Substitutions in a nanobody against a histidine phosphatase family protein

The surface covered by this nanobody was a mostly helical patch on a histidine phosphatase family protein from Actinomycetes, where charged and polar side chains lay among small hydrophobic ones.

Target sequence: MAPTTELVIARHGEAACNVAGIVGGEHGCTGLTDRGHEQVTQLAVRLAAEHAARPFSAFYSTPRLRVVQTAEIIKRALHLPSTIEPDLRGPDHGDADGRPWADVKTAFQGPPQHAPDRPYANGSETWNQYLDRATRALQEWA

Starting nanobody: DVQLQASGGGSVQAGGSLRLSCVASQNIDDFIFVGWYRQVPGSQRERVALIINELAEYAGSVEGRFTISRDNAKNSIYLQMNNLKPEDSAVYYCRARDFKSYWGQGTQVTVSS

Computed backbone of the complex, before any changes:
């Protein structure tokens, strides 16, 4: 039996926290770089052509500033409203938010993925908690 | 072809205010985003403020001091600049973006100490 739903997944444009190596939670995320805006505009142009030929049925985004900015560009180009799906957001970073990733990884002795059942900072999700949350949200659409 | 005409620049003392205007040759709603950039000689243009739909974005150096707005009936984009600092001195360019980028001719802002 052929699948009846097609998902197109796009990453947000380049963000300032990505360039600075800063953990980009609620406080660490300061939004897209100029390059990030250009990346997303080029993507939005391509998606608009696809949408004109074979319309998308729905558009979802998450609440982090870099994603909101990305979604606004795409939403504008497609003239398609978006729905916020919080459960697809990236990990809750707890006390790591706004800190250099290098410092967090040093304290944790590696990236979060290397010990996926331990919080990498006070108040953070574990890597597996994040994956379980996001997987459940995607399964509700399938 | 899209044309943008920027105006409102001038000289002001630090702490002062200026309002920049940019008139487009067509409806602002035709663009993916509109905004203001600035350039000091020898440097790249840097983003100052953008409007995408209802979302206004600002460079950190101007947040809380500058306000971007639009008036679709007048095909116009504005930048209200308050509490100006000498480092805000630059040529300010308006921009409209759809599948290509359109730029105004620039308007000079000079802030003296």
């Amino acid at each position: 039996m052929a699948p009846t739903t097609e998902l197109v997944i796009a990453r947000h444009g380049e963000a300032a926290c990505n360039v600075a190596g800063i953990v980009g939670g609620e406080h660490g995320c300061t939004g897209l770089t100029d390059r990030g805006h250009e990346q997303v505009t080029q993507l939005a142009v391509r998606l608009a052509a696809e949408h004109a030929a074979r319309p998308f049925s729905a558009f979802y985004s998450t609440p982090r500033l870099r994603v909101v900015q990305t979604a606004e560009i795409i939403k504008r180009a497609l003239h398609l409203p978006s729905t916020i799906e919080p459960d697809l957001r990236g990990p809750d970073h707890g006390d790591a938010d706004g800190r250099p990733w290098a410092d967090v990884k040093t304290a944790f002795q590696g990236p979060p993925q290397h010990a996926p059942d331990r919080p990498y900072a006070n108040g953070s999700e574990t890597w597996n908690q994040y994956l379980d949350r996001a997987t459940r949200a995607l399964q509700e659409w399938a | 072809d899209v044309q943008l005409q920027a105006s409102g620049g001038g000289s002001v003392q630090a702490g002062g205010s200026l309002r920049l205007s940019c008139v487009a040759s067509q409806n602002i709603d035709d663009f993916i985003f509109v905004g203001w950039y600035r350039q000091v000689p020898g440097s790249q243009r840097e983003r100052v403020a953008l409007i995408i739909n209802e979302l206004a974005e600002y460079a950190g150096s101007v947040e809380g001091r500058f306000t971007i707005s639009r008036d679709n009936a007048k095909n116009s984009i504005y930048l209200q600049m308050n509490n100006l600092k000498p480092e805000d001195s630059a040529v300010y360019y308006c921009r409209a973006r759809d599948f290509k980028s359109y730029w105004g001719q620039g308007t000079q802002v000079t802030v003296s100490s």

Every structure and binding effect described here was computed, and none was measured. Numbering runs sequentially along each chain and follows no antibody scheme.

The nanobody's CDR1 loop lay against target Ile73, Arg76 and Ala77, its CDR2 reached from target His37 to Gln69, Glu72 and their neighbours, and its CDR3 met target Glu38, Thr41 and Val45. Each variant was made from, and compared with, the current lead, meaning the best design so far, which at first was the starting nanobody.

1. Changing arginine 95 to proline in CDR3 gave a variant that scored far below the current lead. The arginine had formed a salt bridge with target Glu38, and the variant could not be placed reliably on the target. Proline removed the charge and may also have distorted the base of the loop.

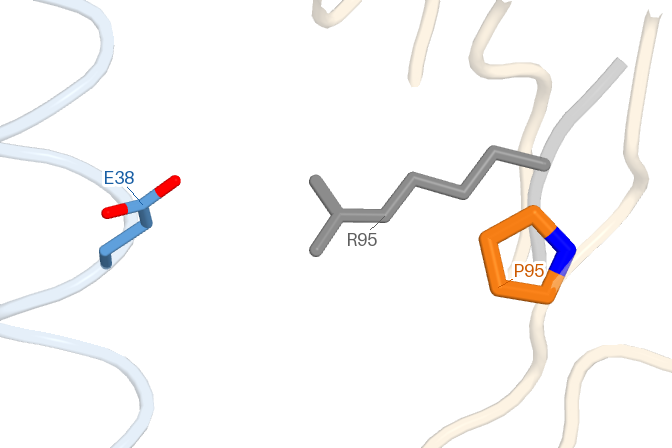
Arginine 95 to proline, with the old side chain in gray, the new one in orange and target Glu38 in blue. Only one of the repeated predictions is pictured each time, with dashes for its possible hydrogen bonds; the text follows the consensus of the predictions, so the two can differ.

2. With arginine 97 to isoleucine, also in CDR3, the nanobody was predicted to bind far more weakly. Arg97 had paired with target Glu38 and rested against Thr41. No dependable binding position emerged, perhaps because isoleucine offered only hydrocarbon to an acidic neighbour.

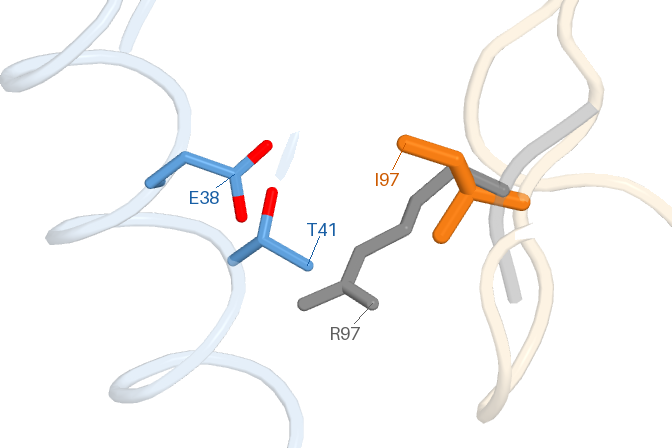
Arginine 97 to isoleucine, laid onto the earlier design's pose, with target Glu38 and Thr41.

3. Asparagine 53 to aspartate, in CDR2, scored far below the lead. The asparagine had hydrogen-bonded to the backbone and side chain of target Glu72 while leaning on Arg76. Aspartate has a similar shape but swaps a hydrogen-bond donor for a negative charge, so repulsion from Glu72 may explain the variant's uncertain placement.

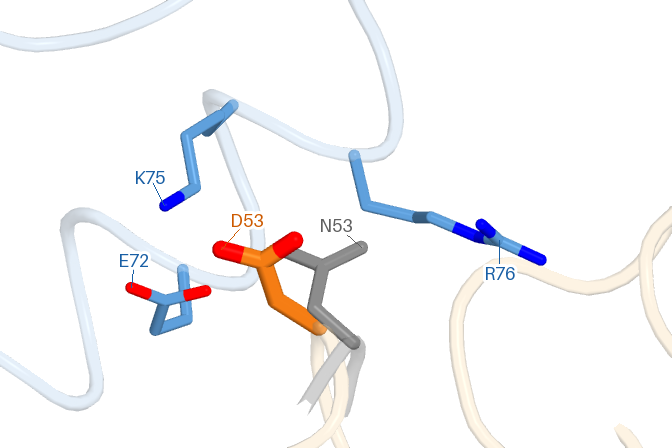
Asparagine 53 to aspartate, overlaid on the earlier pose, with target Glu72, Lys75 and Arg76.

4. Substituting leucine 50 to lysine in CDR2 made predicted binding much weaker. Leucine had rested against target His37, and with lysine the complex was poorly defined. A charged group was probably costly to bury there.

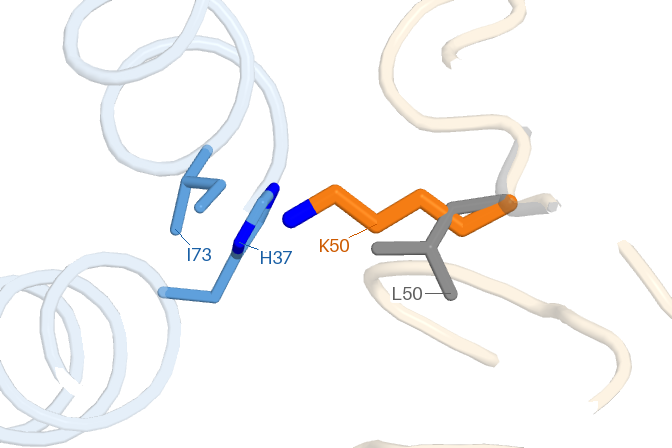
Leucine 50 to lysine, set on the earlier pose, with target His37 and Ile73.

5. Aspartate 98 to asparagine, in CDR3, scored below the lead. The aspartate had only grazed target Thr41, yet the variant had no trustworthy position on the target. So slight a contact did not explain the loss.

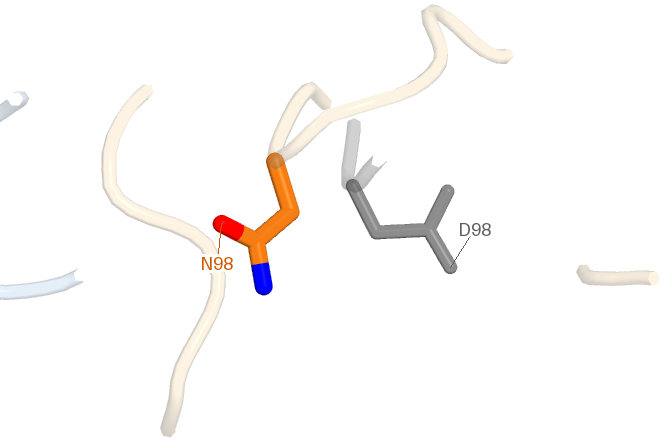
Aspartate 98 to asparagine, with no target residue close enough to draw.

6. The variant carrying asparagine 53 to serine was predicted to bind much more weakly. Its placement was unresolved. Serine can donate a hydrogen bond, but it was probably too short to reproduce the amide's bonds to target Glu72.

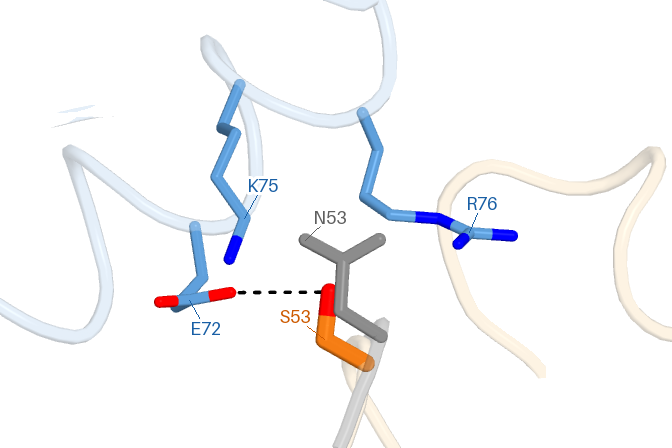
Asparagine 53 to serine, beside target Glu72, Lys75 and Arg76.

7. In CDR1, aspartate 29 to tryptophan scored far below the lead. Asp29 had held target Arg76 through a salt bridge and a backbone hydrogen bond. No clear arrangement replaced these, which suggested that a bulky neutral ring was a poor stand-in for the carboxylate.

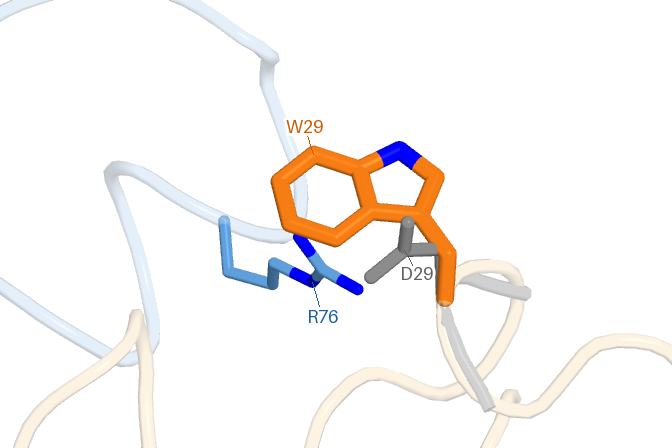
Aspartate 29 to tryptophan, laid onto the earlier pose, with target Arg76.

8. Phenylalanine 31 to arginine, in the same loop, greatly weakened predicted binding. Phe31 had made a backbone hydrogen bond to target Arg76, which a new side chain need not break. The variant nevertheless lacked a convincing fit, possibly because it brought positive charge near that arginine or changed the loop's shape.

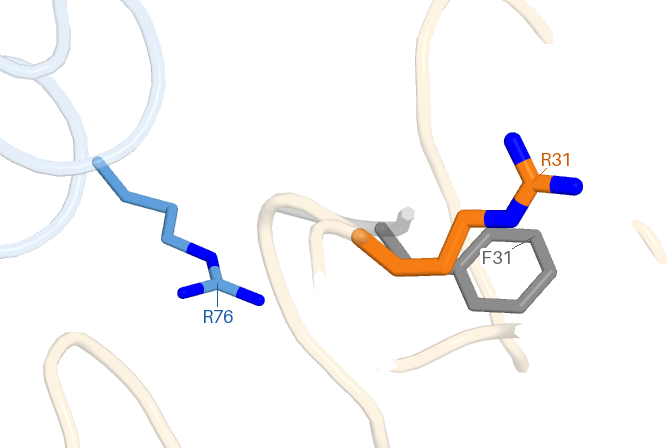
Phenylalanine 31 to arginine, overlaid on the earlier pose, with target Arg76.

9. Changing asparagine 53 to tyrosine left the nanobody scoring far below the lead. Its position on the target became uncertain. The large ring probably could not fit where the compact amide had sat against target Glu72 and Arg76.

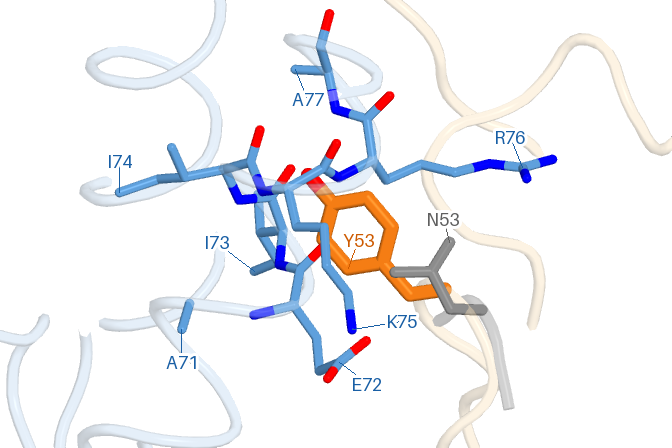
Asparagine 53 to tyrosine, set on the earlier pose, with the target stretch from Ala71 to Ala77.

10. With leucine 50 to phenylalanine, binding was predicted to be far weaker. The contact with target His37 gave way to an ill-defined complex. Since both lysine and phenylalanine fared badly, this site seemed to need leucine's size and shape as well as its hydrophobicity.

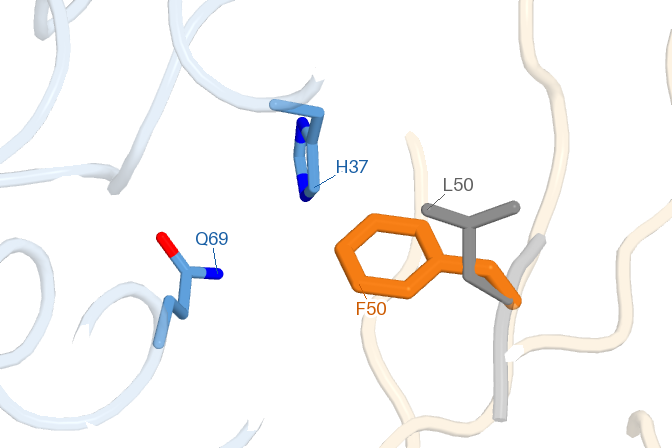
Leucine 50 to phenylalanine, laid onto the earlier pose, with target His37 and Gln69.

11. Asparagine 53 to threonine scored far below the lead. Like aspartate, serine and tyrosine, threonine yielded no reliable placement. Together these variants suggested that target Glu72 required the reach and hydrogen-bond donation of the asparagine amide.

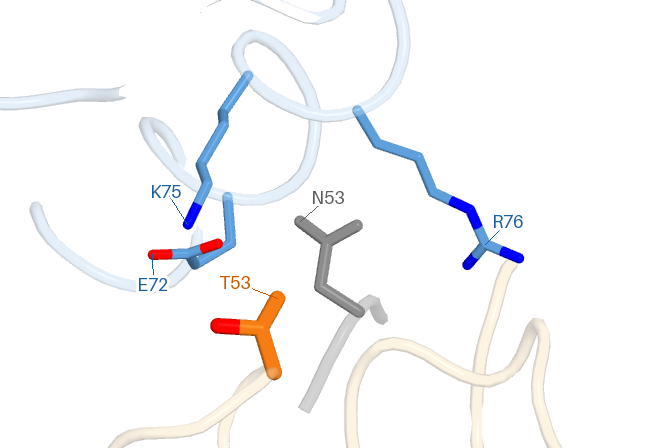
Asparagine 53 to threonine, beside target Glu72, Lys75 and Arg76.

12. The substitution of aspartate 98 to leucine gave a nanobody predicted to bind far more weakly. Its placement was doubtful, although the aspartate had merely brushed target Thr41. As asparagine had also lost ground, the carboxylate may have helped shape CDR3, but the contacts did not show this.

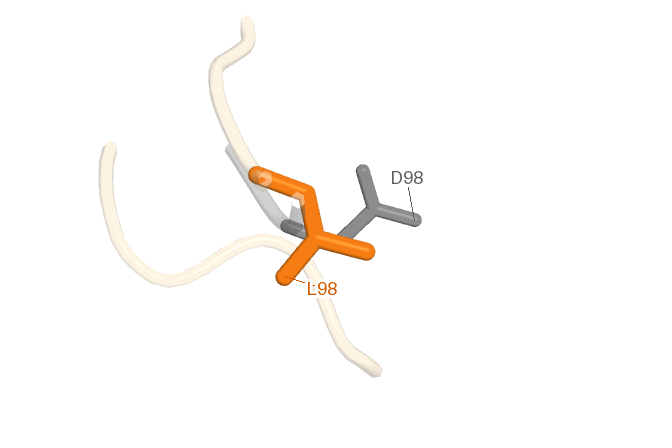
Aspartate 98 to leucine, with no target residue near enough to show.

13. Phenylalanine 33 to tryptophan, in CDR1, scored above the current lead and took its place. Phenylalanine had scarcely reached target Thr41, whereas tryptophan hydrogen-bonded to it and lay against target Ile73. The indole kept an aromatic surface and added an NH donor, which plausibly suited this partly polar, partly hydrophobic spot. The gain came even though nanobody Arg47 lost its hydrogen bond to the backbone of target Leu32.

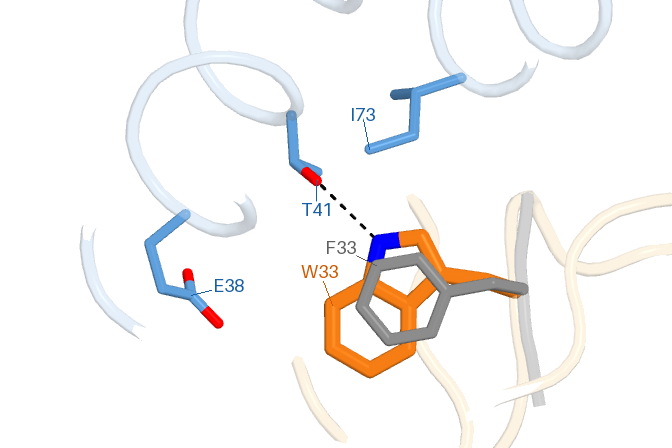
Phenylalanine 33 to tryptophan, with target Glu38, Thr41 and Ile73.

14. Made on the lead that now carried Trp33, arginine 97 to asparagine was predicted to bind more weakly. The salt bridge to target Glu38 disappeared, and the shorter side chain only skimmed Thr41. Nanobody Arg47 recovered its bond to target Leu32, and nanobody Asn53 gained a hydrogen bond to target Arg76, but these did not make up the difference. As with isoleucine, the missing positive charge was the likely cause.

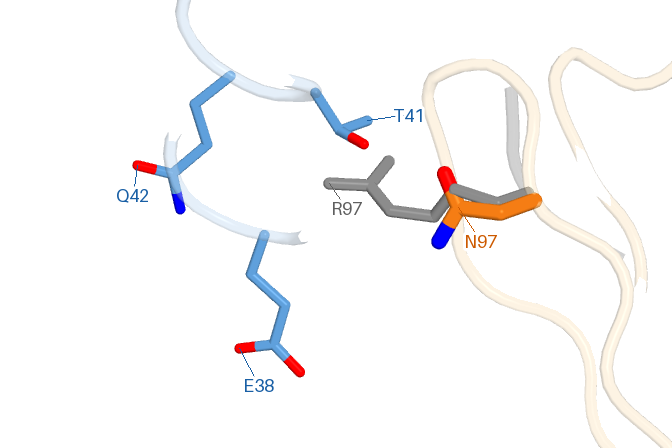
Arginine 97 to asparagine, with target Glu38, Thr41 and Gln42.

15. With phenylalanine 99 to alanine in CDR3, the nanobody was predicted to bind more tightly, and this variant, retaining Trp33, became the current lead. Alanine still touched target Val45, as the ring had, and nanobody Ile32 regained a contact with target Ala77 seen in the starting design. Removing bulk may have let the loops settle more comfortably on the helical surface.

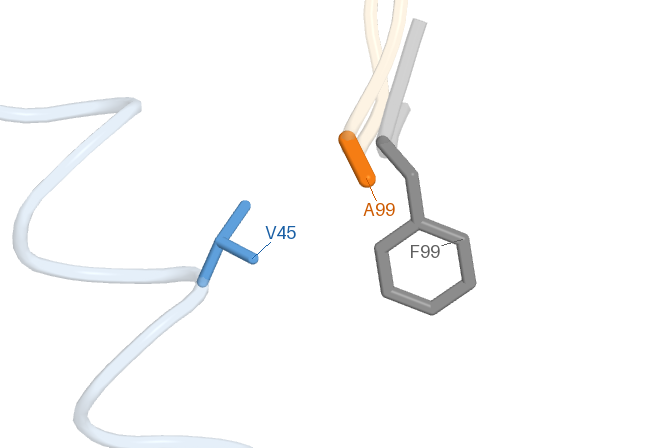
Phenylalanine 99 to alanine, beside target Val45.

16. Valine 34 to methionine, in CDR1, scored about level with the lead and was not kept. Neither side chain made lasting contact with the target, which was consistent with the lack of effect.

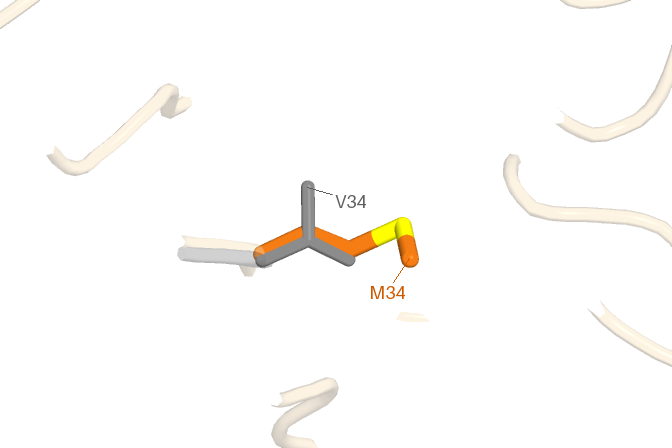
Valine 34 to methionine, with no target residue close enough to draw.

17. Changing lysine 100 to glutamate in CDR3 left predicted binding essentially unchanged, and the lead stayed as it was. Neither residue engaged the target steadily, which probably explained why even a reversal of charge was tolerated.

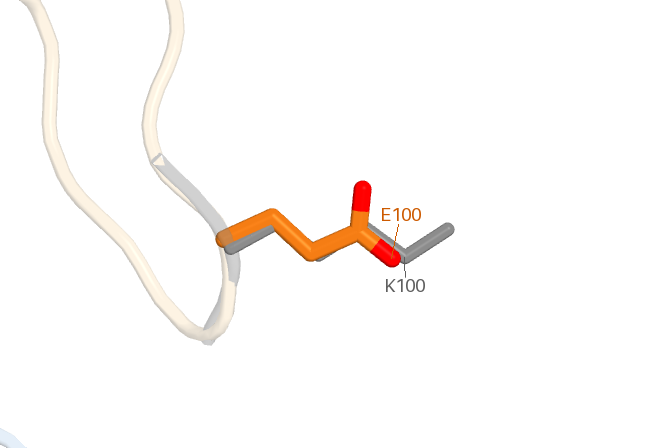
Lysine 100 to glutamate, with no target residue near enough to show.

The best design overall combined phenylalanine 33 to tryptophan with phenylalanine 99 to alanine. It scored far above the starting nanobody, and its interface was predicted with moderate confidence.

Final nanobody: DVQLQASGGGSVQAGGSLRLSCVASQNIDDFIWVGWYRQVPGSQRERVALIINELAEYAGSVEGRFTISRDNAKNSIYLQMNNLKPEDSAVYYCRARDAKSYWGQGTQVTVSS

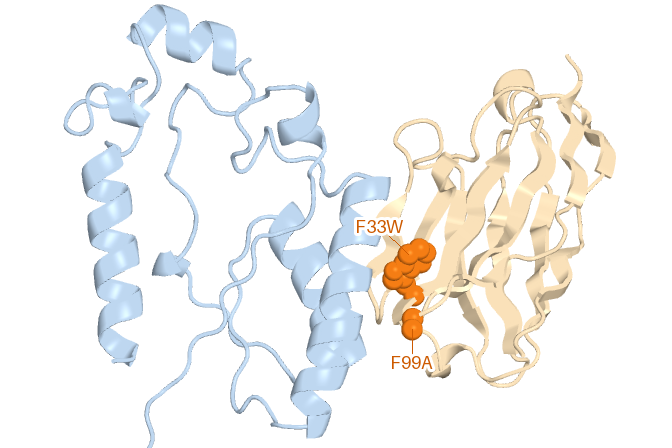
The whole final complex, with the target in pale blue, the nanobody in pale orange and the side chains that differ from the start as orange spheres.

For this target, the predictions favored a binder that met exposed charges with their opposites: nanobody Arg95 and Arg97 at target Glu38, and nanobody Asp29 at target Arg76. They also favored closely fitted side chains, namely the amide of Asn53 at target Glu72, the branched hydrocarbon of Leu50 at target His37, the aromatic donor Trp33 at target Thr41, and the small Ala99 at target Val45. Nanobody Ile32, Ile52 and Leu55 added packing, Arg47 paired with target Asp34, and Glu57 hydrogen-bonded to target His37, though none of these was varied.

The predictions argued against removing the tested salt bridges, replacing Asn53, putting a positive charge or a ring at position 50, or placing arginine at position 31. They also favored keeping Asp98, despite its slight contact. Nanobody positions 34 and 100, which had no steady contact with the target, tolerated the substitutions tried but offered no predicted gain.